# Side-chain changes in a minibinder for MLP-like protein 34

The target is MLP-like protein 34 from Morus notabilis.

Target sequence: MRSLKGEVVLNLPAEKAWEMYRNDQIMSKIKPEMLAHAEYIQGDGSPGSLRLLKLGPEVNNYVKESTEKIERVESGTSVTYRVVGGDLRRMYDPYRVTFTFTPLQGKENSTCIAEWKAEYEVLNPATPPPEKARDAALGFLKWFDKFEPLSY

Starting binder: MSEEERRELAEEAETLFKLYLLASADPRRGLPAFMEGVLGVPREDPERYRLALRLFERYAREAEEHDRRWAGR

Here is the predicted structure of the unmutated complex.
Amino acid sequence: MRSLKGEVVLNLPAEKAWEMYRNDQIMSKIKPEMLAHAEYIQGDGSPGSLRLLKLGPEVNNYVKESTEKIERVESGTSVTYRVVGGDLRRMYDPYRVTFTFTPLQGKENSTCIAEWKAEYEVLNPATPPPEKARDAALGFLKWFDKFEPLSY
Amino acid sequence: MSEEERRELAEEAETLFKLYLLASADPRRGLPAFMEGVLGVPREDPERYRLALRLFERYAREAEEHDRRWAGR
Repeated sequence: MRSLKGEVVLNLPAEKAWEMYRNDQIMSKIKPEMLAHAEYIQGDGSPGSLRLLKLGPEVNNYVKESTEKIERVESGTSVTYRVVGGDLRRMYDPYRVTFTFTPLQGKENSTCIAEWKAEYEVLNPATPPPEKARDAALGFLKWFDKFEPLSY
Repeated sequence: MSEEERRELAEEAETLFKLYLLASADPRRGLPAFMEGVLGVPREDPERYRLALRLFERYAREAEEHDRRWAGR
């Protein structure tokens, strides 16, 4: 089992980042140019649920979608999912991602650390580590800092 | 190489190079291994190797232009 990880500092509380990440309405509105649609197509986000992500045109127009099966949830803190469909499934299997949102000690009301960790096997030894997937995920999360709620 | 063989290589290469460009932070460094191991085009087949290289450069250039179009928007 191989692993790859990365992290980014977010200028909002961990609990808020968690709520935004878990809410399909919010996720679909943060930066549509990167993530056009997020939807729990089966279940409510608990373990066993399926979540469909459709990528937006800014994040490489050659990758269209990903289907995630939720495997673990530590409410308020972390979620682990396995990619079970979509383009990345052609390169990696298994491919499990854990997102973790941790309050920054001393700045809990304003700041958190978001961590992306993948545990994976490649379908071919020449398949590269999923470095751009990591970078895209962290780059998208950074847009959480700029989210302005829409009432409609 | 026959027209059918060229077309089949181009179709497979389009799918696999687009995914490779998505995954790799330094796609040029790993390209020879990806071509041989994943695409099945070794250096010992120079006609197919050169065609695959031209296709890679096209898709890489298209991806770069696409990213620039969205930069700062």

All structures and binding effects here are computed rather than measured, and they may be mistaken.

## Helix 3 and the end of helix 1

Trial 1 makes the change W70N in the starting design, the first incumbent. The binder's W70, on helix 3, rests against target loop residues E33, P57 and E58. What W70N is predicted to do to binding is weaken it. The variant has no reliable pose. A small polar amide probably cannot replace the broad surface that tryptophan offers to proline and the glutamate stems.

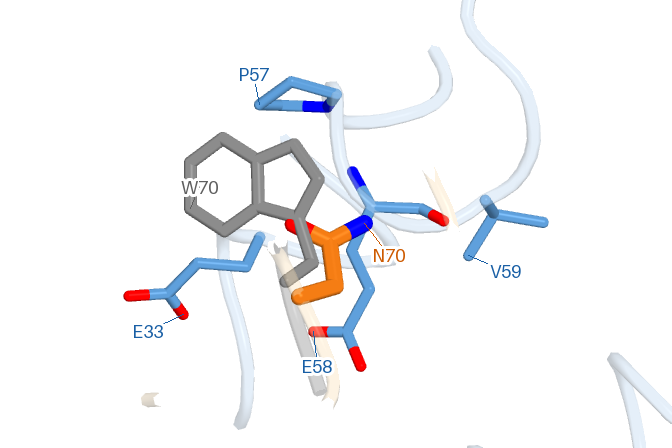
W70N overlaid on the incumbent's pose near target E33, P57 and E58, with the old side chain gray, the new one orange and target residues blue. Here and below, any dashes link polar atoms that lie close in one sampled model; the text counts only contacts that most of the models share.

Trial 2 is A23Y. At the end of helix 1, the binder's A23 hydrogen-bonds backbone to backbone with target E131 and K132. Introducing A23Y decreases the predicted affinity. The model cannot place this variant with confidence. With the two backbones so close, a large, rigid ring may have too little room.

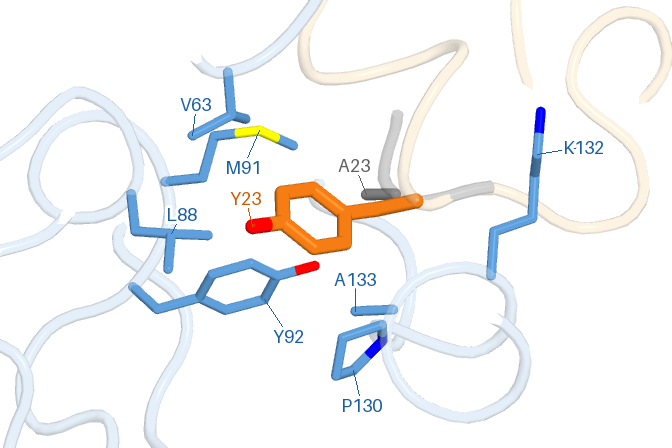
A23Y among target L88, M91, Y92, P130 and K132.

Trial 3 tests S24A, in the loop after helix 1, where the binder's serine lies against target P128. What S24A does, basically, is reduce modelled binding. Its pose is uncertain. Alanine should sit comfortably on proline, so that contact does not explain the loss; the serine hydroxyl may help shape the binder's loop.

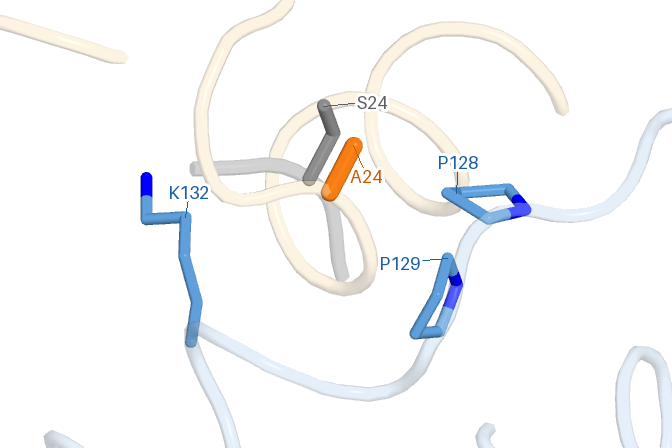
S24A overlaid on the incumbent's pose near target P128, P129 and K132.

Trial 4 is L21S. The binder's L21, on helix 1, hydrogen-bonds to target K132 through its backbone. Once this variant is adopted, the binder is expected to hold the target more loosely. No dependable pose emerges. Serine has the same backbone atoms, so the cause may be indirect, such as poorer packing within the binder.

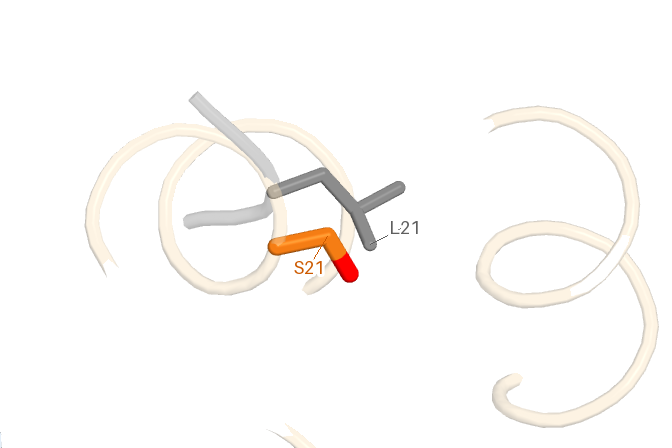
L21S, with no target residue close enough to be drawn.

Trial 5 tries L19F. On helix 1, the binder's L19 nestles against D87, R90 and M91 of a target helix. What L19F does to predicted binding is weaken it, and the complex is no longer confidently modelled. Both residues are hydrophobic, which suggests that the larger, flat ring is the wrong shape for this spot.

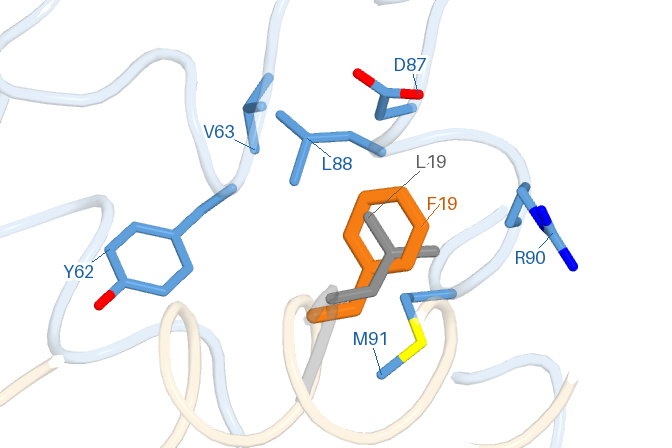
L19F beside target D87, L88, R90 and M91.

Trial 6 is A23V, at the binder alanine whose backbone pairs with target E131 and K132. Introducing A23V greatly increases the predicted affinity, and the variant becomes the incumbent. V23 keeps the backbone bonds and adds packing against target Y92 and P130. Elsewhere, binder E12 gains a salt bridge to target R90, while binder A25 loses its backbone hydrogen bond to E131. Valine likely fills a small hydrophobic space that alanine leaves empty and tyrosine overfills.

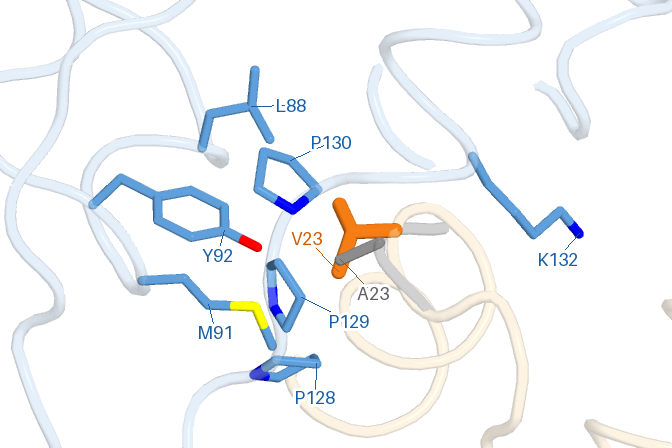
A23V near target M91, Y92, P130 and K132.

Trial 7 makes L22F on helix 1, where the binder's leucine touches target V63. What L22F does, basically, is boost computed binding, so it joins V23 in the incumbent. F22 retains V63 and also reaches target L55, on a strand, and L88, on a helix. Binder H66 gains a hydrogen bond to the backbone of target E58. The ring appears to span a hydrophobic patch that leucine only partly covers.

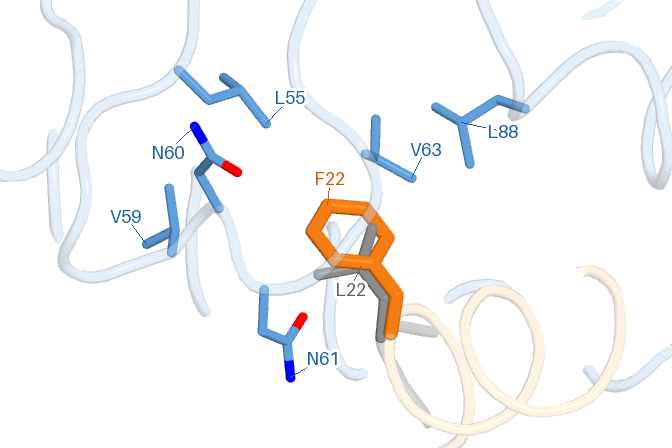
L22F among target L55, V59, V63 and L88.

Trial 8 is V23R. The binder's valine packs against target Y92 and P130 while its backbone pairs with E131 and K132. With V23R adopted, the binder is predicted to bind much more loosely. The model finds no convincing arrangement for the pair. Arginine probably brings too much length, along with a charge that is costly to bury, into a tight nonpolar space.

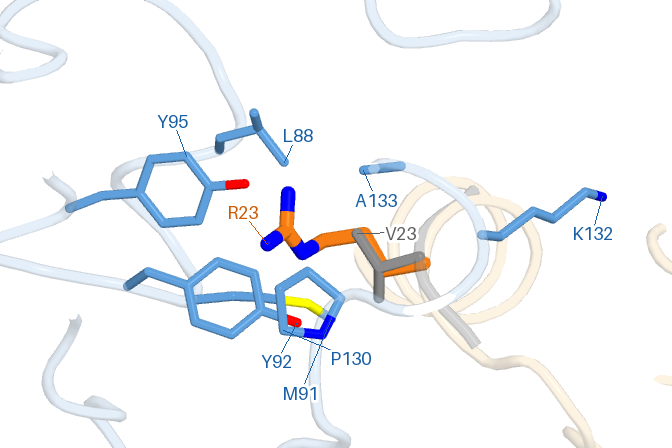
V23R overlaid on the incumbent's pose near target Y92, P130, K132 and A133.

Trial 9 tests S24Q, again replacing the binder serine that lies on target P128. What S24Q is expected to do to binding is weaken it sharply, and its placement is unresolved. Glutamine is polar too, but longer, and may crowd the loop. Since alanine also fares poorly, the position seems to need both small size and a hydroxyl.

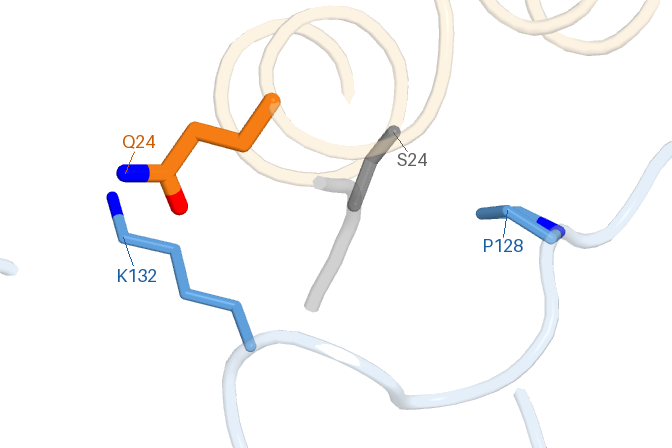
S24Q overlaid on the incumbent's pose beside target P128 and K132.

Trial 10 is F22E, replacing the binder ring that covers target L55, V63 and L88. Introducing F22E decreases the predicted affinity by a large margin. There is no trustworthy pose to inspect. The likely cost is twofold: hydrophobic packing disappears, and a carboxylate must give up water to sit among side chains that cannot hydrogen-bond with it.

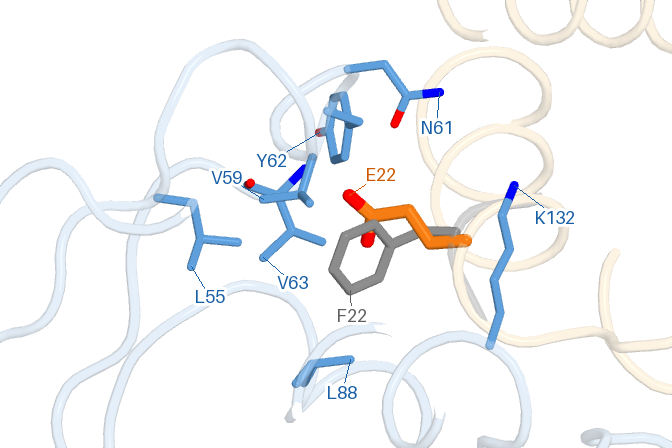
F22E overlaid on the incumbent's pose among target L55, V63 and L88.

## The target's K132, V63 and R90

Trial 11 makes D67Q on helix 3. In the incumbent, the binder's D67 forms a salt bridge with target K132. What D67Q does, basically, is leave modelled binding about as it was, and it is not carried forward. Q67 has no lasting contact with the target. The salt bridge seems to contribute little, perhaps because water competes well for both charges.

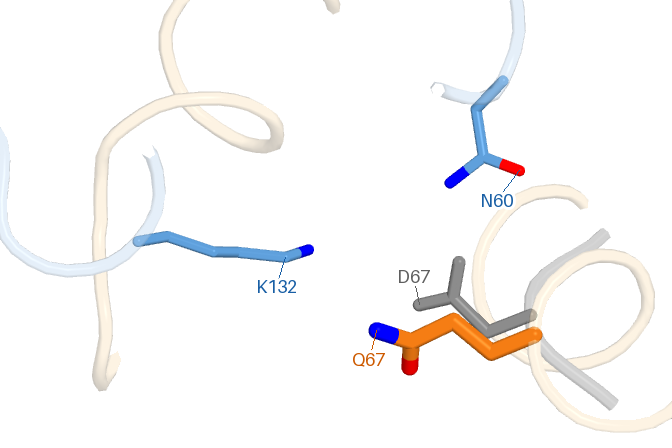
D67Q near target N60 and K132.

Trial 12 is F22V, another change to the binder phenylalanine on target L55, V63 and L88. Once valine takes its place, the binder is expected to bind far more loosely. V22 touches target Y62 and V63 but falls short of L55 and L88. Being hydrophobic is apparently not enough here: valine, leucine and phenylalanine do progressively better as their reach grows.

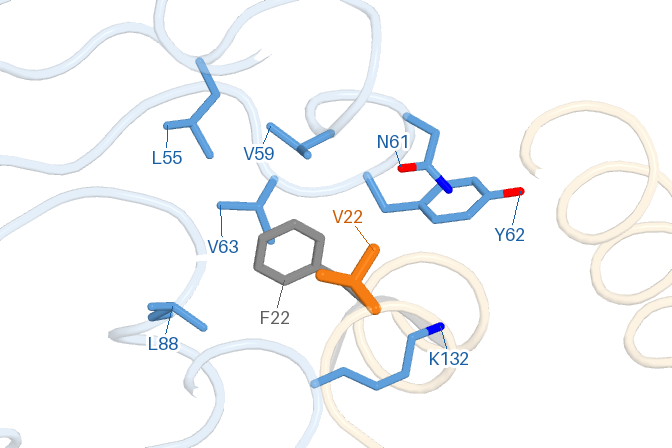
F22V near target L55, Y62, V63 and L88.

Trial 13 tries T15E on helix 1, where the binder's threonine leans on target R90. What T15E does to predicted binding is leave it essentially as is, so the incumbent keeps T15. E15 forms a salt bridge with R90. The attraction may only repay the cost of shedding water and restraining a flexible side chain.

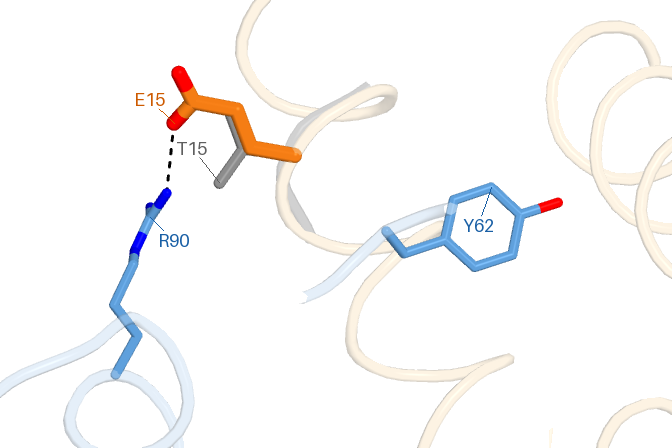
T15E beside target Y62 and R90.

## Helix 2, helix 1 and the loop between them

Trial 14 is G37Q. The binder's G37, on helix 2, makes a backbone hydrogen bond to target N124. Introducing G37Q leaves the predicted affinity roughly unchanged, and the glycine stays. Q37 preserves that bond and adds contact with target A126, while binder H66 loses its bond to the E58 backbone. These small shifts may cancel, and the N124 bond does not appear to require glycine.

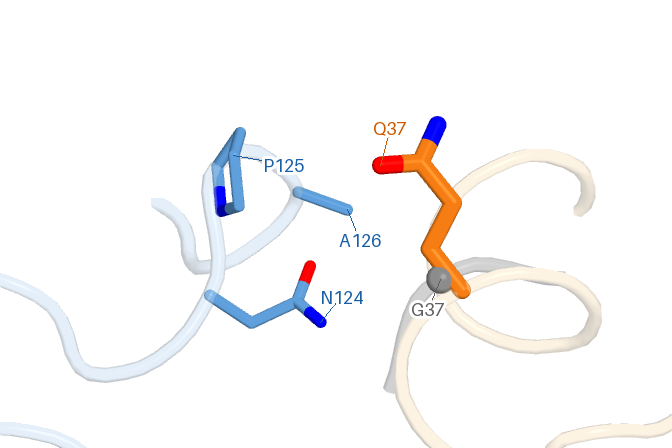
G37Q next to target N124, P125 and A126.

Trial 15 makes V38Y on helix 2, where the binder's valine sits against target loop residues N124 and A126. What V38Y does, basically, is boost predicted binding, and the incumbent now carries F22, V23 and Y38. The tyrosine packs on target M91, N124 and T127 and hydrogen-bonds to T127, though the A126 contact is gone. Binder F22 also picks up target Y62. Tyrosine plausibly suits this mixed surface by offering a ring to methionine and a polar partner to threonine.

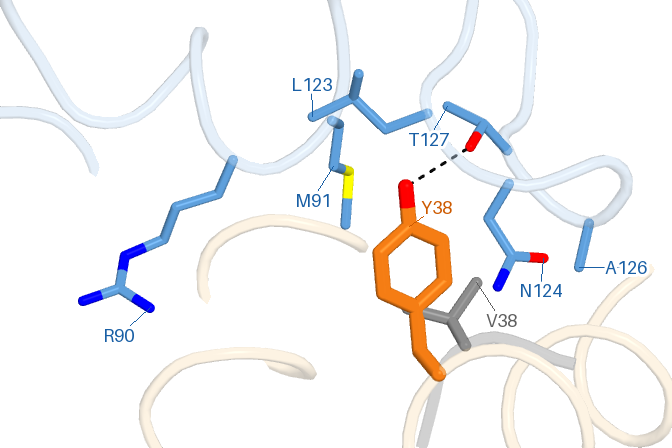
V38Y among target M91, N124, A126 and T127.

Trial 16 is A25L, in the binder loop, where the alanine touches target E131. With A25L adopted, the binder is expected to bind much as before, so the incumbent stands. L25 simply lies against the same glutamate. The extra hydrophobic bulk probably finds no nonpolar pocket beside this charged residue.

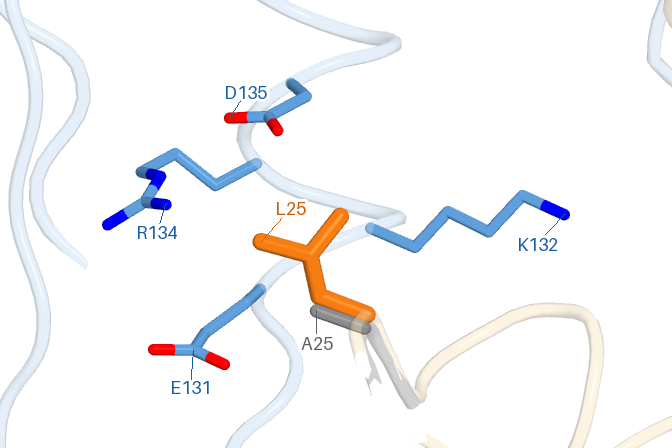
A25L near target E131, K132, R134 and D135.

Trial 17 tests L19R, replacing the binder leucine that meets target D87, R90 and M91. What L19R is predicted to do to binding is weaken it severely. The variant cannot be docked with any assurance. Although D87 might seem a partner for arginine, the new charge would also lie near R90 and M91. Taken with L19F, this suggests a site fitted to leucine's size and nonpolar character.

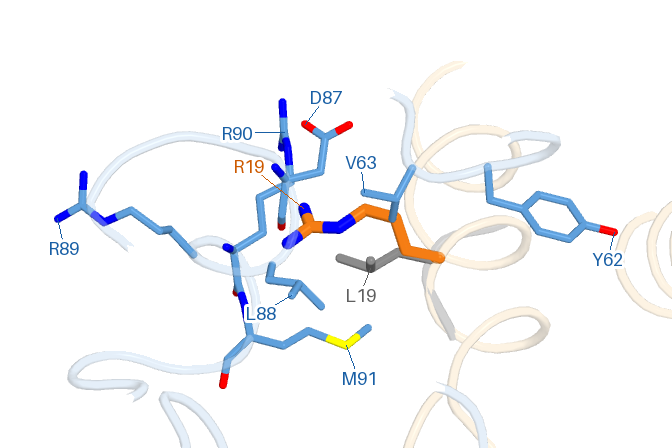
L19R overlaid on the incumbent's pose beside target D87, R90 and M91.

Trial 18 is A33E on helix 2, where the binder's alanine only grazes target A126. Introducing A33E leaves the computed affinity about the same, and the change is not kept. The glutamate likewise just brushes A126. It presumably stays in water at the rim of the interface, where its charge matters little.

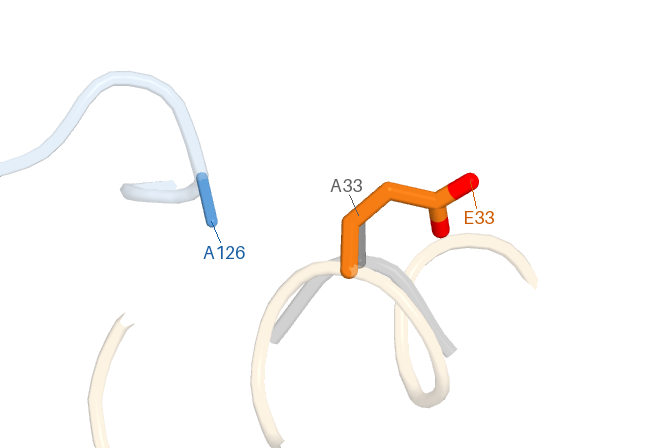
A33E near target A126.

Trial 19 makes V23M. In the current incumbent, the binder's V23 packs against target P130 and keeps its backbone bonds to E131 and K132. What V23M does, basically, is reduce predicted binding. M23 holds those bonds and touches target L88, Y92, P130 and A133, but binder F22 loses Y62 and L88. Methionine seems to gain its contacts at its neighbour's expense, in keeping with a space suited to a compact side chain.

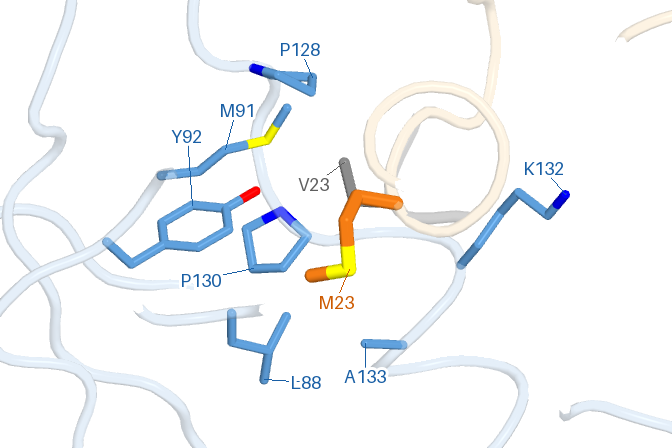
V23M among target L88, Y92, P130 and A133.

## The interface as a whole

The best design overall is the incumbent from trial 15, carrying L22F, A23V and V38Y. It is predicted to bind far better than the starting design, and its interface is modelled with confidence.

Final binder: MSEEERRELAEEAETLFKLYLFVSADPRRGLPAFMEGYLGVPREDPERYRLALRLFERYAREAEEHDRRWAGR

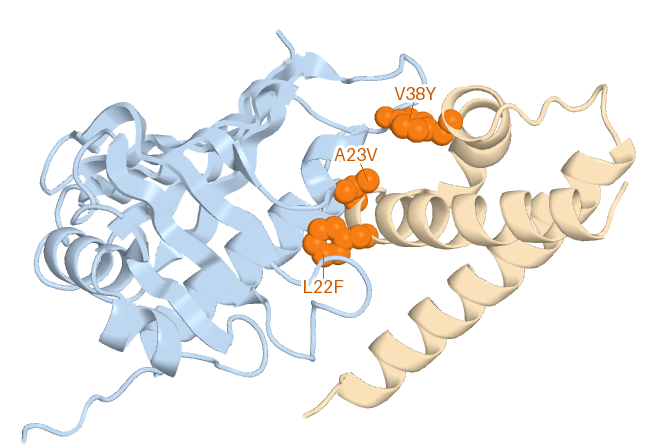
The final complex, with the target pale blue, the binder pale orange and the side chains changed from the start as orange spheres.

The predictions favor an interface centred on the end of the binder's helix 1, with each hydrophobic side chain sized to its site. Position 22 does best with a phenylalanine spanning target L55, Y62, V63 and L88; a short or charged residue there is very costly. Position 23 prefers compact valine against target P130, with its backbone paired to E131 and K132, over smaller alanine or bulkier methionine, tyrosine and arginine. Position 19 favors leucine against target D87, R90 and M91, rather than phenylalanine or arginine.

Around that centre, the predictions favor tyrosine at binder position 38, bridging target M91 and T127, and tryptophan at 70, against target E33, P57 and E58. Binder L21 and S24 are best retained, although their contacts do not fully explain why. The changes tried at binder positions 15, 25, 33, 37 and 67 make little modelled difference, even when a salt bridge is made or broken. What the predictions chiefly reward is close nonpolar fit, and what they warn against is charge, excess bulk or empty space at the centre of the interface.